Mutations in a nanobody against a RelE/ParE family toxin

The nanobody covers a surface formed by the target's N-terminal strand and the helices beside it, where exposed backbone lies next to hydrophobic side chains and several glutamates. The target is a RelE/ParE family toxin from a type II toxin-antitoxin system of Betaproteobacteria. Structures and outcomes are computed rather than measured, so every call on binding rests on a predicted interface.

Target sequence: MLHVFIQPEAAQGLEAAVDYYAQAASPALAERFLIEFETTCANLAERPGIGSLRFAHLLEGAELRTWSLTRFPFRLFYFVEGDTLNILGVEHERRNIAPVPFRSSKKPD

Starting nanobody: QVQLVESGGGLVQVGGSLRLSCVVSGSVSSLLLIGWYRQAPGKRREMVADIWLSGLAKYAGSVKGRFTISRDNAKKTSYLQMNNVKPEDTGVYYCRLQDRGDYWGQGTQVTVSS

Here is the predicted structure of the unmutated complex.
């Protein structure tokens, strides 16, 4: 079983989505979103190969995959490295798909 | 500054039980994902269990049914209840916190003896 690593950009995207649902709808809907995000990450850690390769060209050095949440219009971007499931991004499906951050997001400018 | 401090390690007999604790201190954002990892001598560090903010827990196959991870968000603490321990459970146990940052404790030794 892979263990999950949530990269900083994904953590920021998650926080923004949770805040949006809490303010625009209710704390209960924000909690449901978070639970589905968590469940999805756990399932991908067990079966990482089920995600789409549609955006694989946007990341060099790793096989980028994507998986859409079922009940929310959000898409997870992830890749496997060693025993780690790396969550790179959490993006709303209606936004223009920007390139996901390079793997070296911690490097200085 | 975020610090993670593990405690509760020690010597335990095969078939026995032990409870580890991990206390998180400092300024953290959400306590999103807390994990327990272990490293036996000469081996790579491996995941044992993790628990999400919502309480969703996952276990390595080697410990499923024997170990239970839990968390108390008010105390910023995670627990690892180790039951029916085996010699292969021997190692240093590390706590990990992932929120906007990624933080590790310094570890606590667990030694299973016959």
């Amino acid at each position: 079983m892979l263990h999950v690593f949530i990269q900083p950009e994904a953590a920021q995207g998650l926080e923004a989505a949770v805040d949006y649902y809490a303010q625009a709808a209710s704390p209960a809907l924000a909690e449901r979103f978070l639970i589905e995000f968590e469940t999805t990450c756990a399932n991908l850690a067990e079966r990482p190969g089920i995600g789409s390769l549609r955006f694989a060209h946007l990341l060099e050095g790793a096989e980028l995959r994507t998986w859409s949440l079922t009940r929310f219009p959000f898409r997870l971007f992830y890749f496997v490295e060693g025993d780690t499931l790396n969550i790179l991004g959490v993006e709303h499906e209606r936004r223009n798909i920007a390139p996901v951050p390079f793997r070296s997001s911690k490097k200085p400018d | 500054q975020v610090q993670l401090v593990e405690s509760g390690g020690g010597l335990v007999q095969v078939g026995g039980s032990l409870r580890l604790s991990c206390v998180v201190s400092g300024s953290v954002s959400s306590l999103l994902l807390i994990g327990w990892y272990r490293q036996a001598p000469g081996k790579r560090r491996e995941m044992v269990a993790d628990i999400w903010l919502s309480g969703l827990a996952k276990y390595a196959g080697s410990v499923k049914g024997r170990f239970t991870i839990s968390r108390d968000n008010a105390k910023k603490t995670s627990y690892l209840q180790m039951n029916n321990v085996k010699p292969e459970d021997t190692g240093v146990y590390y706590c990990r916190l992932q929120d906007r940052g990624d933080y590790w404790g310094q570890g606590t030794q667990v030694t299973v003896s016959s």

Numbering is sequential along each chain, and all mutations are in the nanobody. At the start, its Q98 in CDR3 hydrogen-bonds to the backbone of target V4 and I6, while its L32, L33 and W52 cover hydrophobic residues of the strand and helices. Nanobody S54, K58 and R100 meet target E38, E46 and E15, respectively. Each trial modifies the working design, the best so far, and is compared with it.

Following L32F/D99F/R100S, the target is predicted to be bound far worse than by the starting design. Before the change, L32 in CDR1 rests on target I6 and L14, while in CDR3, D99 grazes target A11 and R100 forms a salt bridge with target E15. The variant has no reliable pose, so the effects of added aromatic bulk and lost charges cannot be separated.

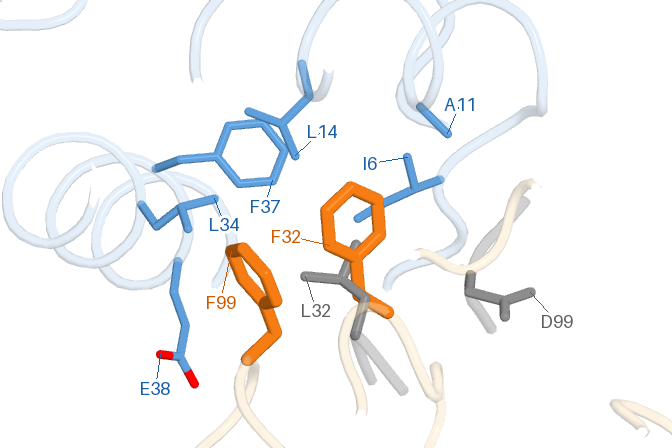
L32F and D99F near target I6, A11 and L14, with old side chains gray, new ones orange and target residues blue. In every panel, a dashed line is a polar contact in that particular model; the text follows the consensus of the predictions, so the two can differ.

The next trial, S29P, leaves predicted binding about the same. S29 in CDR1 has no steady contact with the target, and proline only brushes target E15, which suggests a peripheral position. Serine is retained.

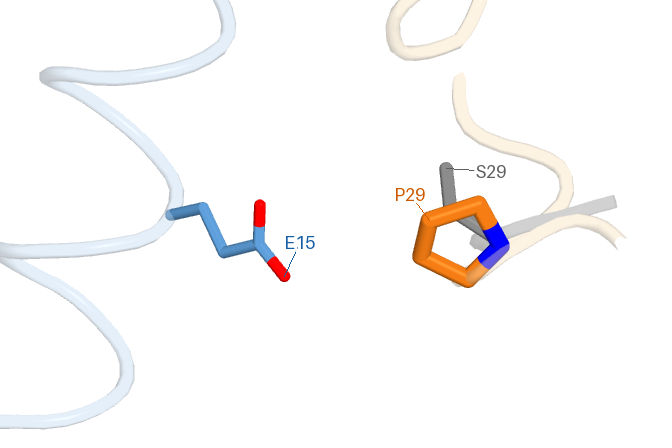
S29P beside target E15.

For L33K/L53I/D99V, computed binding is sharply down. In the working design, L33 in CDR1 lies against target V4, L53 in CDR2 skims target L34 and E38, and D99 lightly meets target A11. Placing a charged lysine against valine is a plausible cost, but the variant cannot be positioned with confidence and no mutation is isolated.

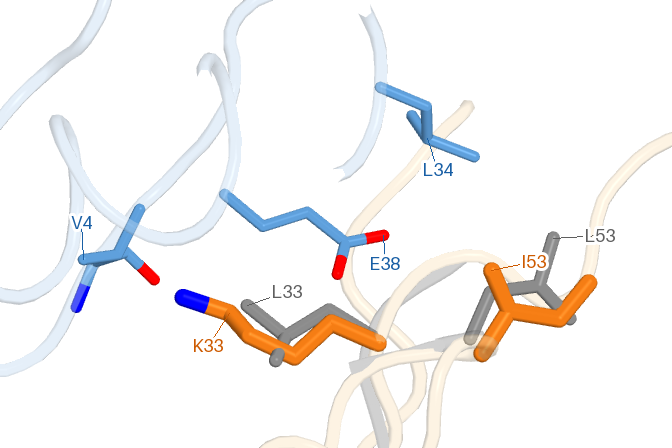
L33K and L53I laid onto the working design's pose, with target V4, L34 and E38.

Modelling of L56P/K58S/D99P places it far below the working design. In CDR2, L56 originally grazes target E38, T39 and A42, while K58 contacts target M1 and A42 and pairs with E46. No dependable pose emerges. Serine cannot supply that salt bridge, and the prolines may distort CDR2 and CDR3, so several causes are possible.

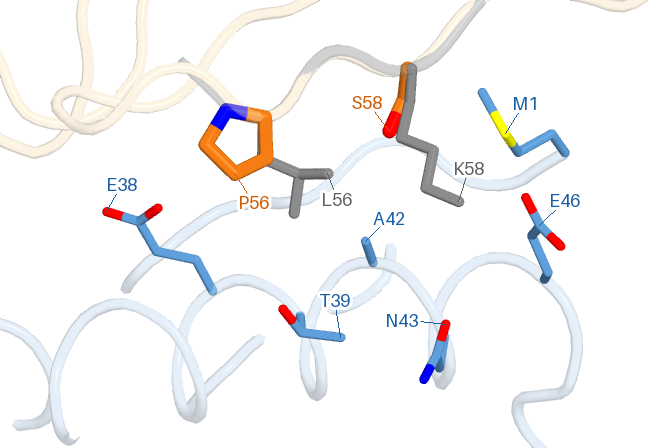
L56P and K58S overlaid on the working design's pose, near target M1, E38, A42 and E46.

In the presence of S54G/L56D/Q98E, predicted binding appears greatly diminished, and the variant's placement is uncertain. Glycine removes the CDR2 hydroxyl that bonds to target E38, and aspartate brings a negative charge near that same glutamate. Glutamate at 98 keeps the shape of glutamine but lacks its amide donor for the target backbone. Any of these could contribute, and the starting sequence remains the working design.

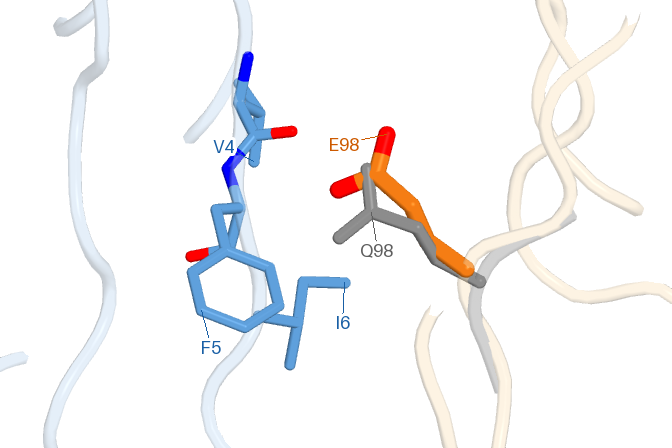
Q98E laid onto the working design's pose, beside target V4, F5 and I6.

L53Q raises predicted affinity. Glutamine at this CDR2 position makes only glancing contact with target L34 and E38, as leucine does, so the contacts do not explain the gain. A polar side chain may simply suit a site beside a glutamate better. L53Q is carried forward.

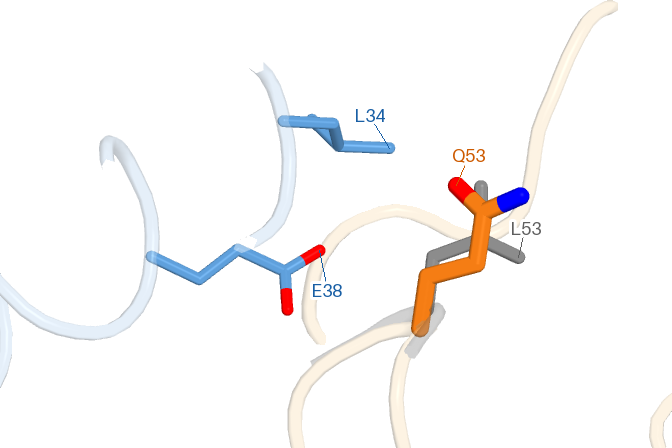
L53Q with target L34 and E38.

Following K58R/Y59D, the target is expected to be bound better than by the working design. Arginine keeps the lysine's contacts with target M1 and A42 but exchanges the E46 salt bridge for a hydrogen bond to the backbone of target L2. Its longer, donor-rich side chain may be better suited to reaching the start of the target strand. Its CDR2 neighbor at 59 only brushes target M1, before and after. Both mutations enter the working design.

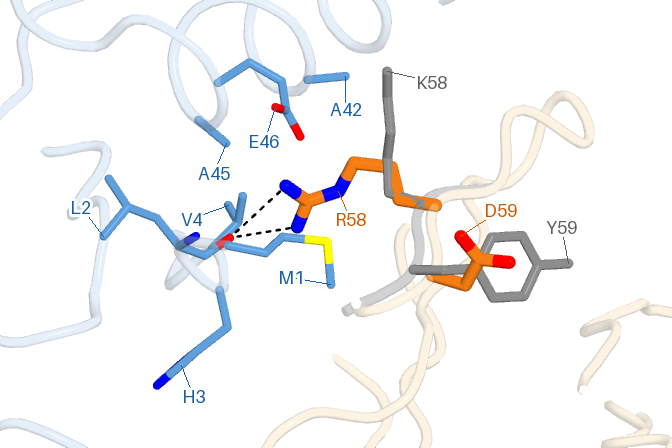
K58R and Y59D near target M1, L2, A42 and E46.

The reversion D59Y makes no clear difference to modelled binding. Either residue has only marginal contact with target M1. Because this variant keeps R58 with the original tyrosine, it points to K58R as the source of the preceding gain. The working design keeps D59.

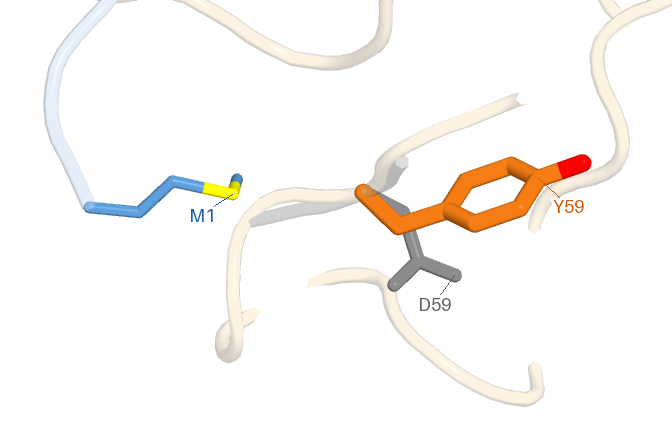
D59Y beside target M1.

For D59P, predicted binding is flat. Proline, like aspartate, scarcely reaches target M1. Similar results with acidic, aromatic and conformationally restricted residues suggest that position 59 contributes little, and D59 stays.

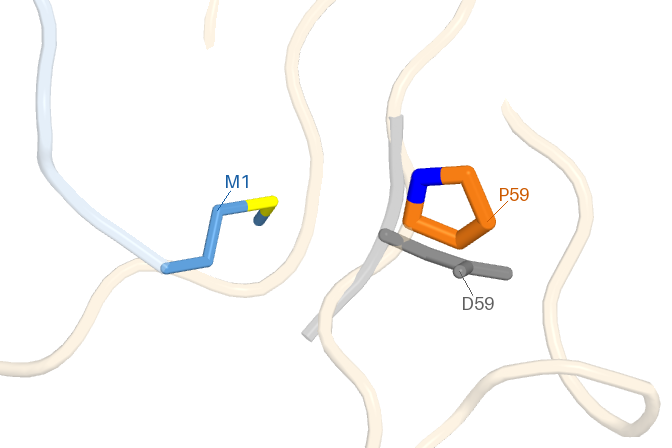
D59P beside target M1.

The prediction for S54R/L56R places it far below the working design. There, S54 hydrogen-bonds to target E38 through both its side chain and its backbone, and L56 rests against the same glutamate. R54 keeps the backbone bond, lies along target E31, I35 and E38, and forms a salt bridge with E31, but the side-chain bond to E38 is lost. R56 contacts target A42 instead of E38. The close fit around E38 may matter more than a new charge pair, although neither arginine is tested alone.

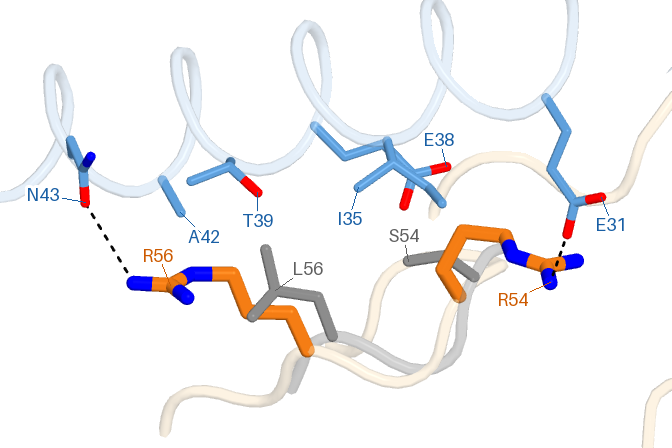
S54R and L56R with target E31, I35, E38 and A42.

With D59W/Q98D, computed binding appears much weaker, and no trustworthy pose is found. D59 has little contact with target M1 to lose, whereas Q98 bonds to the backbone of target V4 and I6 and lies against F5. Aspartate is shorter than glutamine and lacks its donor group. Given the tolerance seen at 59, Q98D is the likelier cause, though tryptophan there is not tested separately.

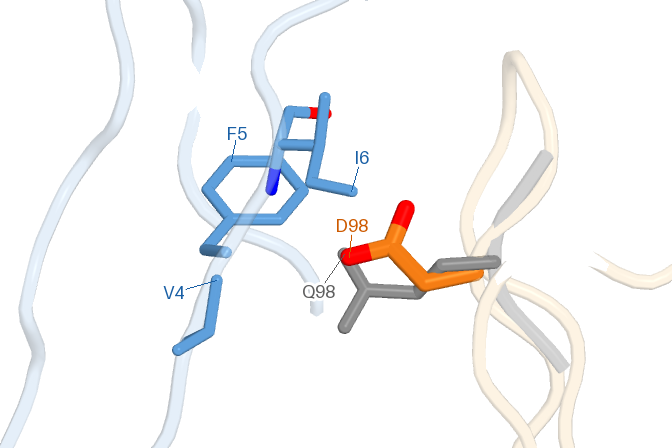
Q98D overlaid on the working design's pose, with target V4, F5 and I6.

L33Y lowers predicted affinity. Tyrosine at this CDR1 position keeps the leucine's contact with target V4 and also reaches I6. Elsewhere, the backbone of nanobody Q53 gains a hydrogen bond to target E38, and nanobody R100 meets target Q12. These added contacts do not account for the decline. One possibility is that a large ring with a polar tip fits this hydrophobic spot less comfortably, and leucine is retained.

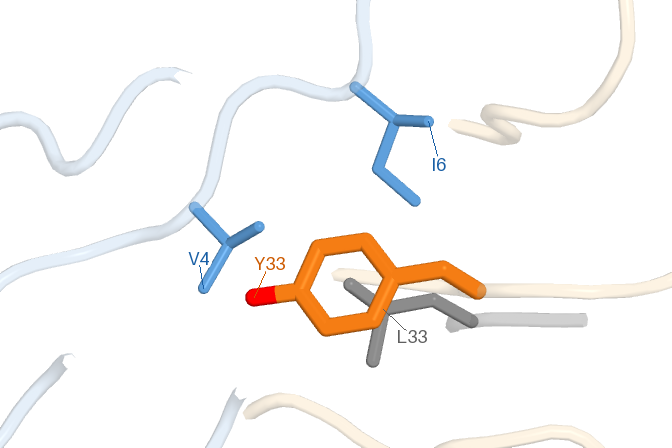
L33Y beside target V4 and I6.

Following W52F/D59Y/R100G, the target is predicted to be bound better than by the working design. In CDR2, W52 spans target V4, I6, F37, E38 and C41, while the smaller phenylalanine keeps only E38 and C41. In CDR3, glycine gives up the arginine's salt bridge with target E15 and just grazes P8 and A11. Position 59 remains marginal. Nanobody L32 trades target L14 for A11, and nanobody Q53 settles against target L34 and bonds through its backbone to E38.

Smaller residues may let the loops seat more favorably. D59Y is neutral alone, so the gain probably comes from W52F, R100G or the pair. All three mutations are carried forward.

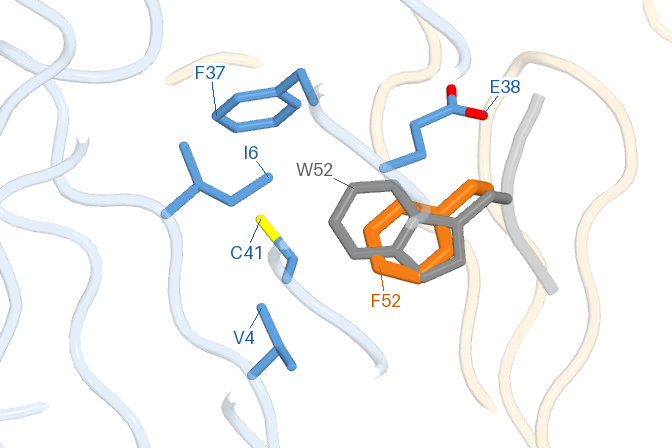
W52F with target V4, I6, F37, E38 and C41.

The next trial, L33P, severely hurts modelled binding. Proline loses the leucine's contact with target V4, and the pose shifts. Nanobody Q98 loses its bond to the V4 backbone, nanobody L32 leaves target A11, and nanobody L31 meets target E15. The like charges of framework R44 and target K107 also separate, without rescuing the result. Together with L33Y, this suggests that leucine provides a size and backbone geometry that hold the nanobody against the strand.

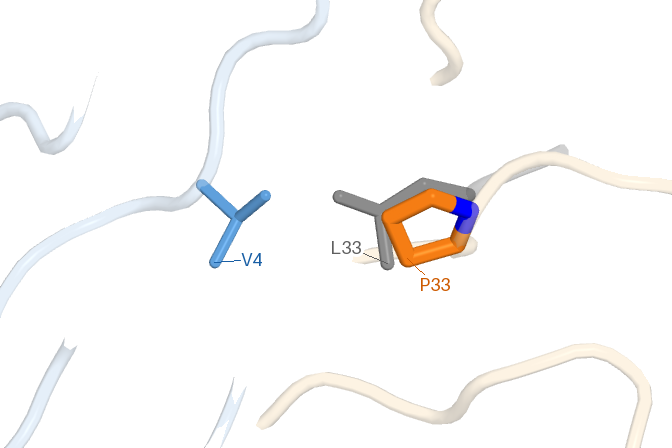
L33P beside target V4.

For L56R/Q98T, expected binding is far down, and the complex has no reliable arrangement. The mutations replace the leucine that rests on target E38 and the glutamine that bonds to target V4 and I6. Threonine is probably too short to reproduce those bonds. However, L56R also appears in an earlier large loss, so the blame cannot be assigned to either alone.

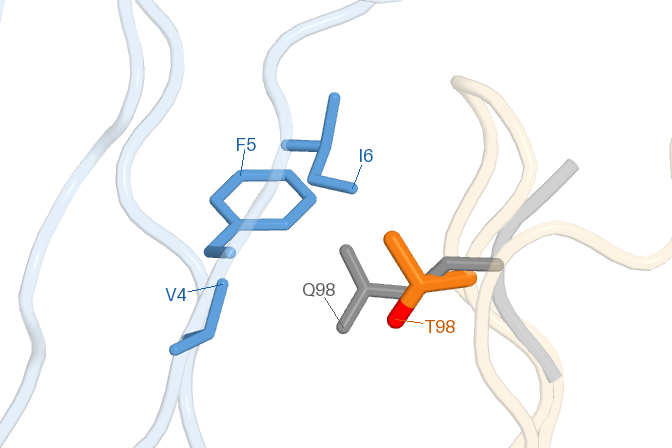
Q98T laid onto the working design's pose, near target V4, F5 and I6.

Modelling of Q98Y places it far below the working design, with no credible pose. A rigid aromatic ring cannot readily replace an amide that both donates and accepts hydrogen bonds along the backbone of target V4 and I6, beside F5. This single mutation isolates the importance of position 98, consistent with the losses in combinations carrying glutamate, aspartate or threonine there.

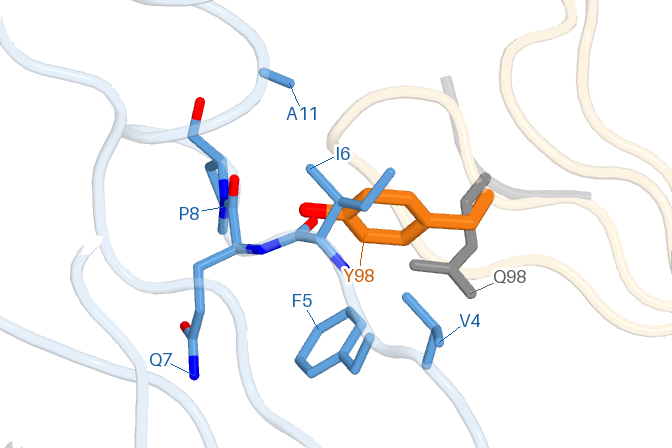
Q98Y overlaid on the working design's pose, with target V4, F5, I6 and their neighbors.

In the presence of L56I, predicted binding appears essentially unaffected. Isoleucine preserves the CDR2 contact with target E38 and adds T39, while framework R44 is no longer close to target K107. Neither change yields a clear benefit, suggesting that either aliphatic side chain serves here. Leucine is retained.

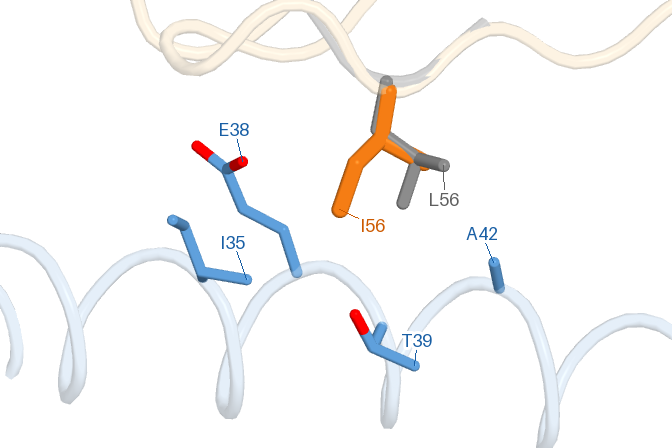
L56I with target I35, E38, T39 and A42.

The best design overall carries W52F/L53Q/K58R/R100G, with position 59 back at its original tyrosine. It is predicted to bind far better than the starting nanobody, and its interface is modelled with confidence.

Final nanobody: QVQLVESGGGLVQVGGSLRLSCVVSGSVSSLLLIGWYRQAPGKRREMVADIFQSGLARYAGSVKGRFTISRDNAKKTSYLQMNNVKPEDTGVYYCRLQDGGDYWGQGTQVTVSS

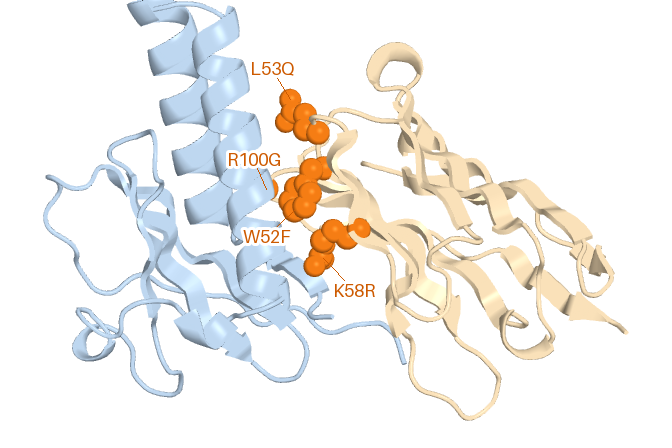
The final complex, with the target pale blue, the nanobody pale orange and side chains that differ from the start as orange spheres.

The predictions favor a binder that satisfies the backbone of the target's N-terminal segment and fits closely around target E38. Along that segment, they favor glutamine at nanobody position 98 to bond with target V4 and I6, arginine at 58 to reach target L2, and leucine at 33 to cover target V4. Nanobody L32 adds hydrophobic contact with target I6 and A11. Around target E38, the favored set is a small hydroxyl at 54, a polar glutamine at 53 and leucine or isoleucine at 56. Phenylalanine at 52 and glycine at 100 are favored together, so a salt bridge to target E15 appears dispensable. Positions 29 and 59 tolerate the substitutions tried alone.

The predictions argue against replacing nanobody Q98, putting proline or tyrosine at 33, or placing arginines at both 54 and 56 despite the acidic helix opposite. Replacing nanobody D99 also warrants caution, although its losses all occur in combinations. On this surface, extra contacts and salt bridges do not by themselves improve predicted binding, and side-chain fit and well-placed hydrogen bonds appear to matter more.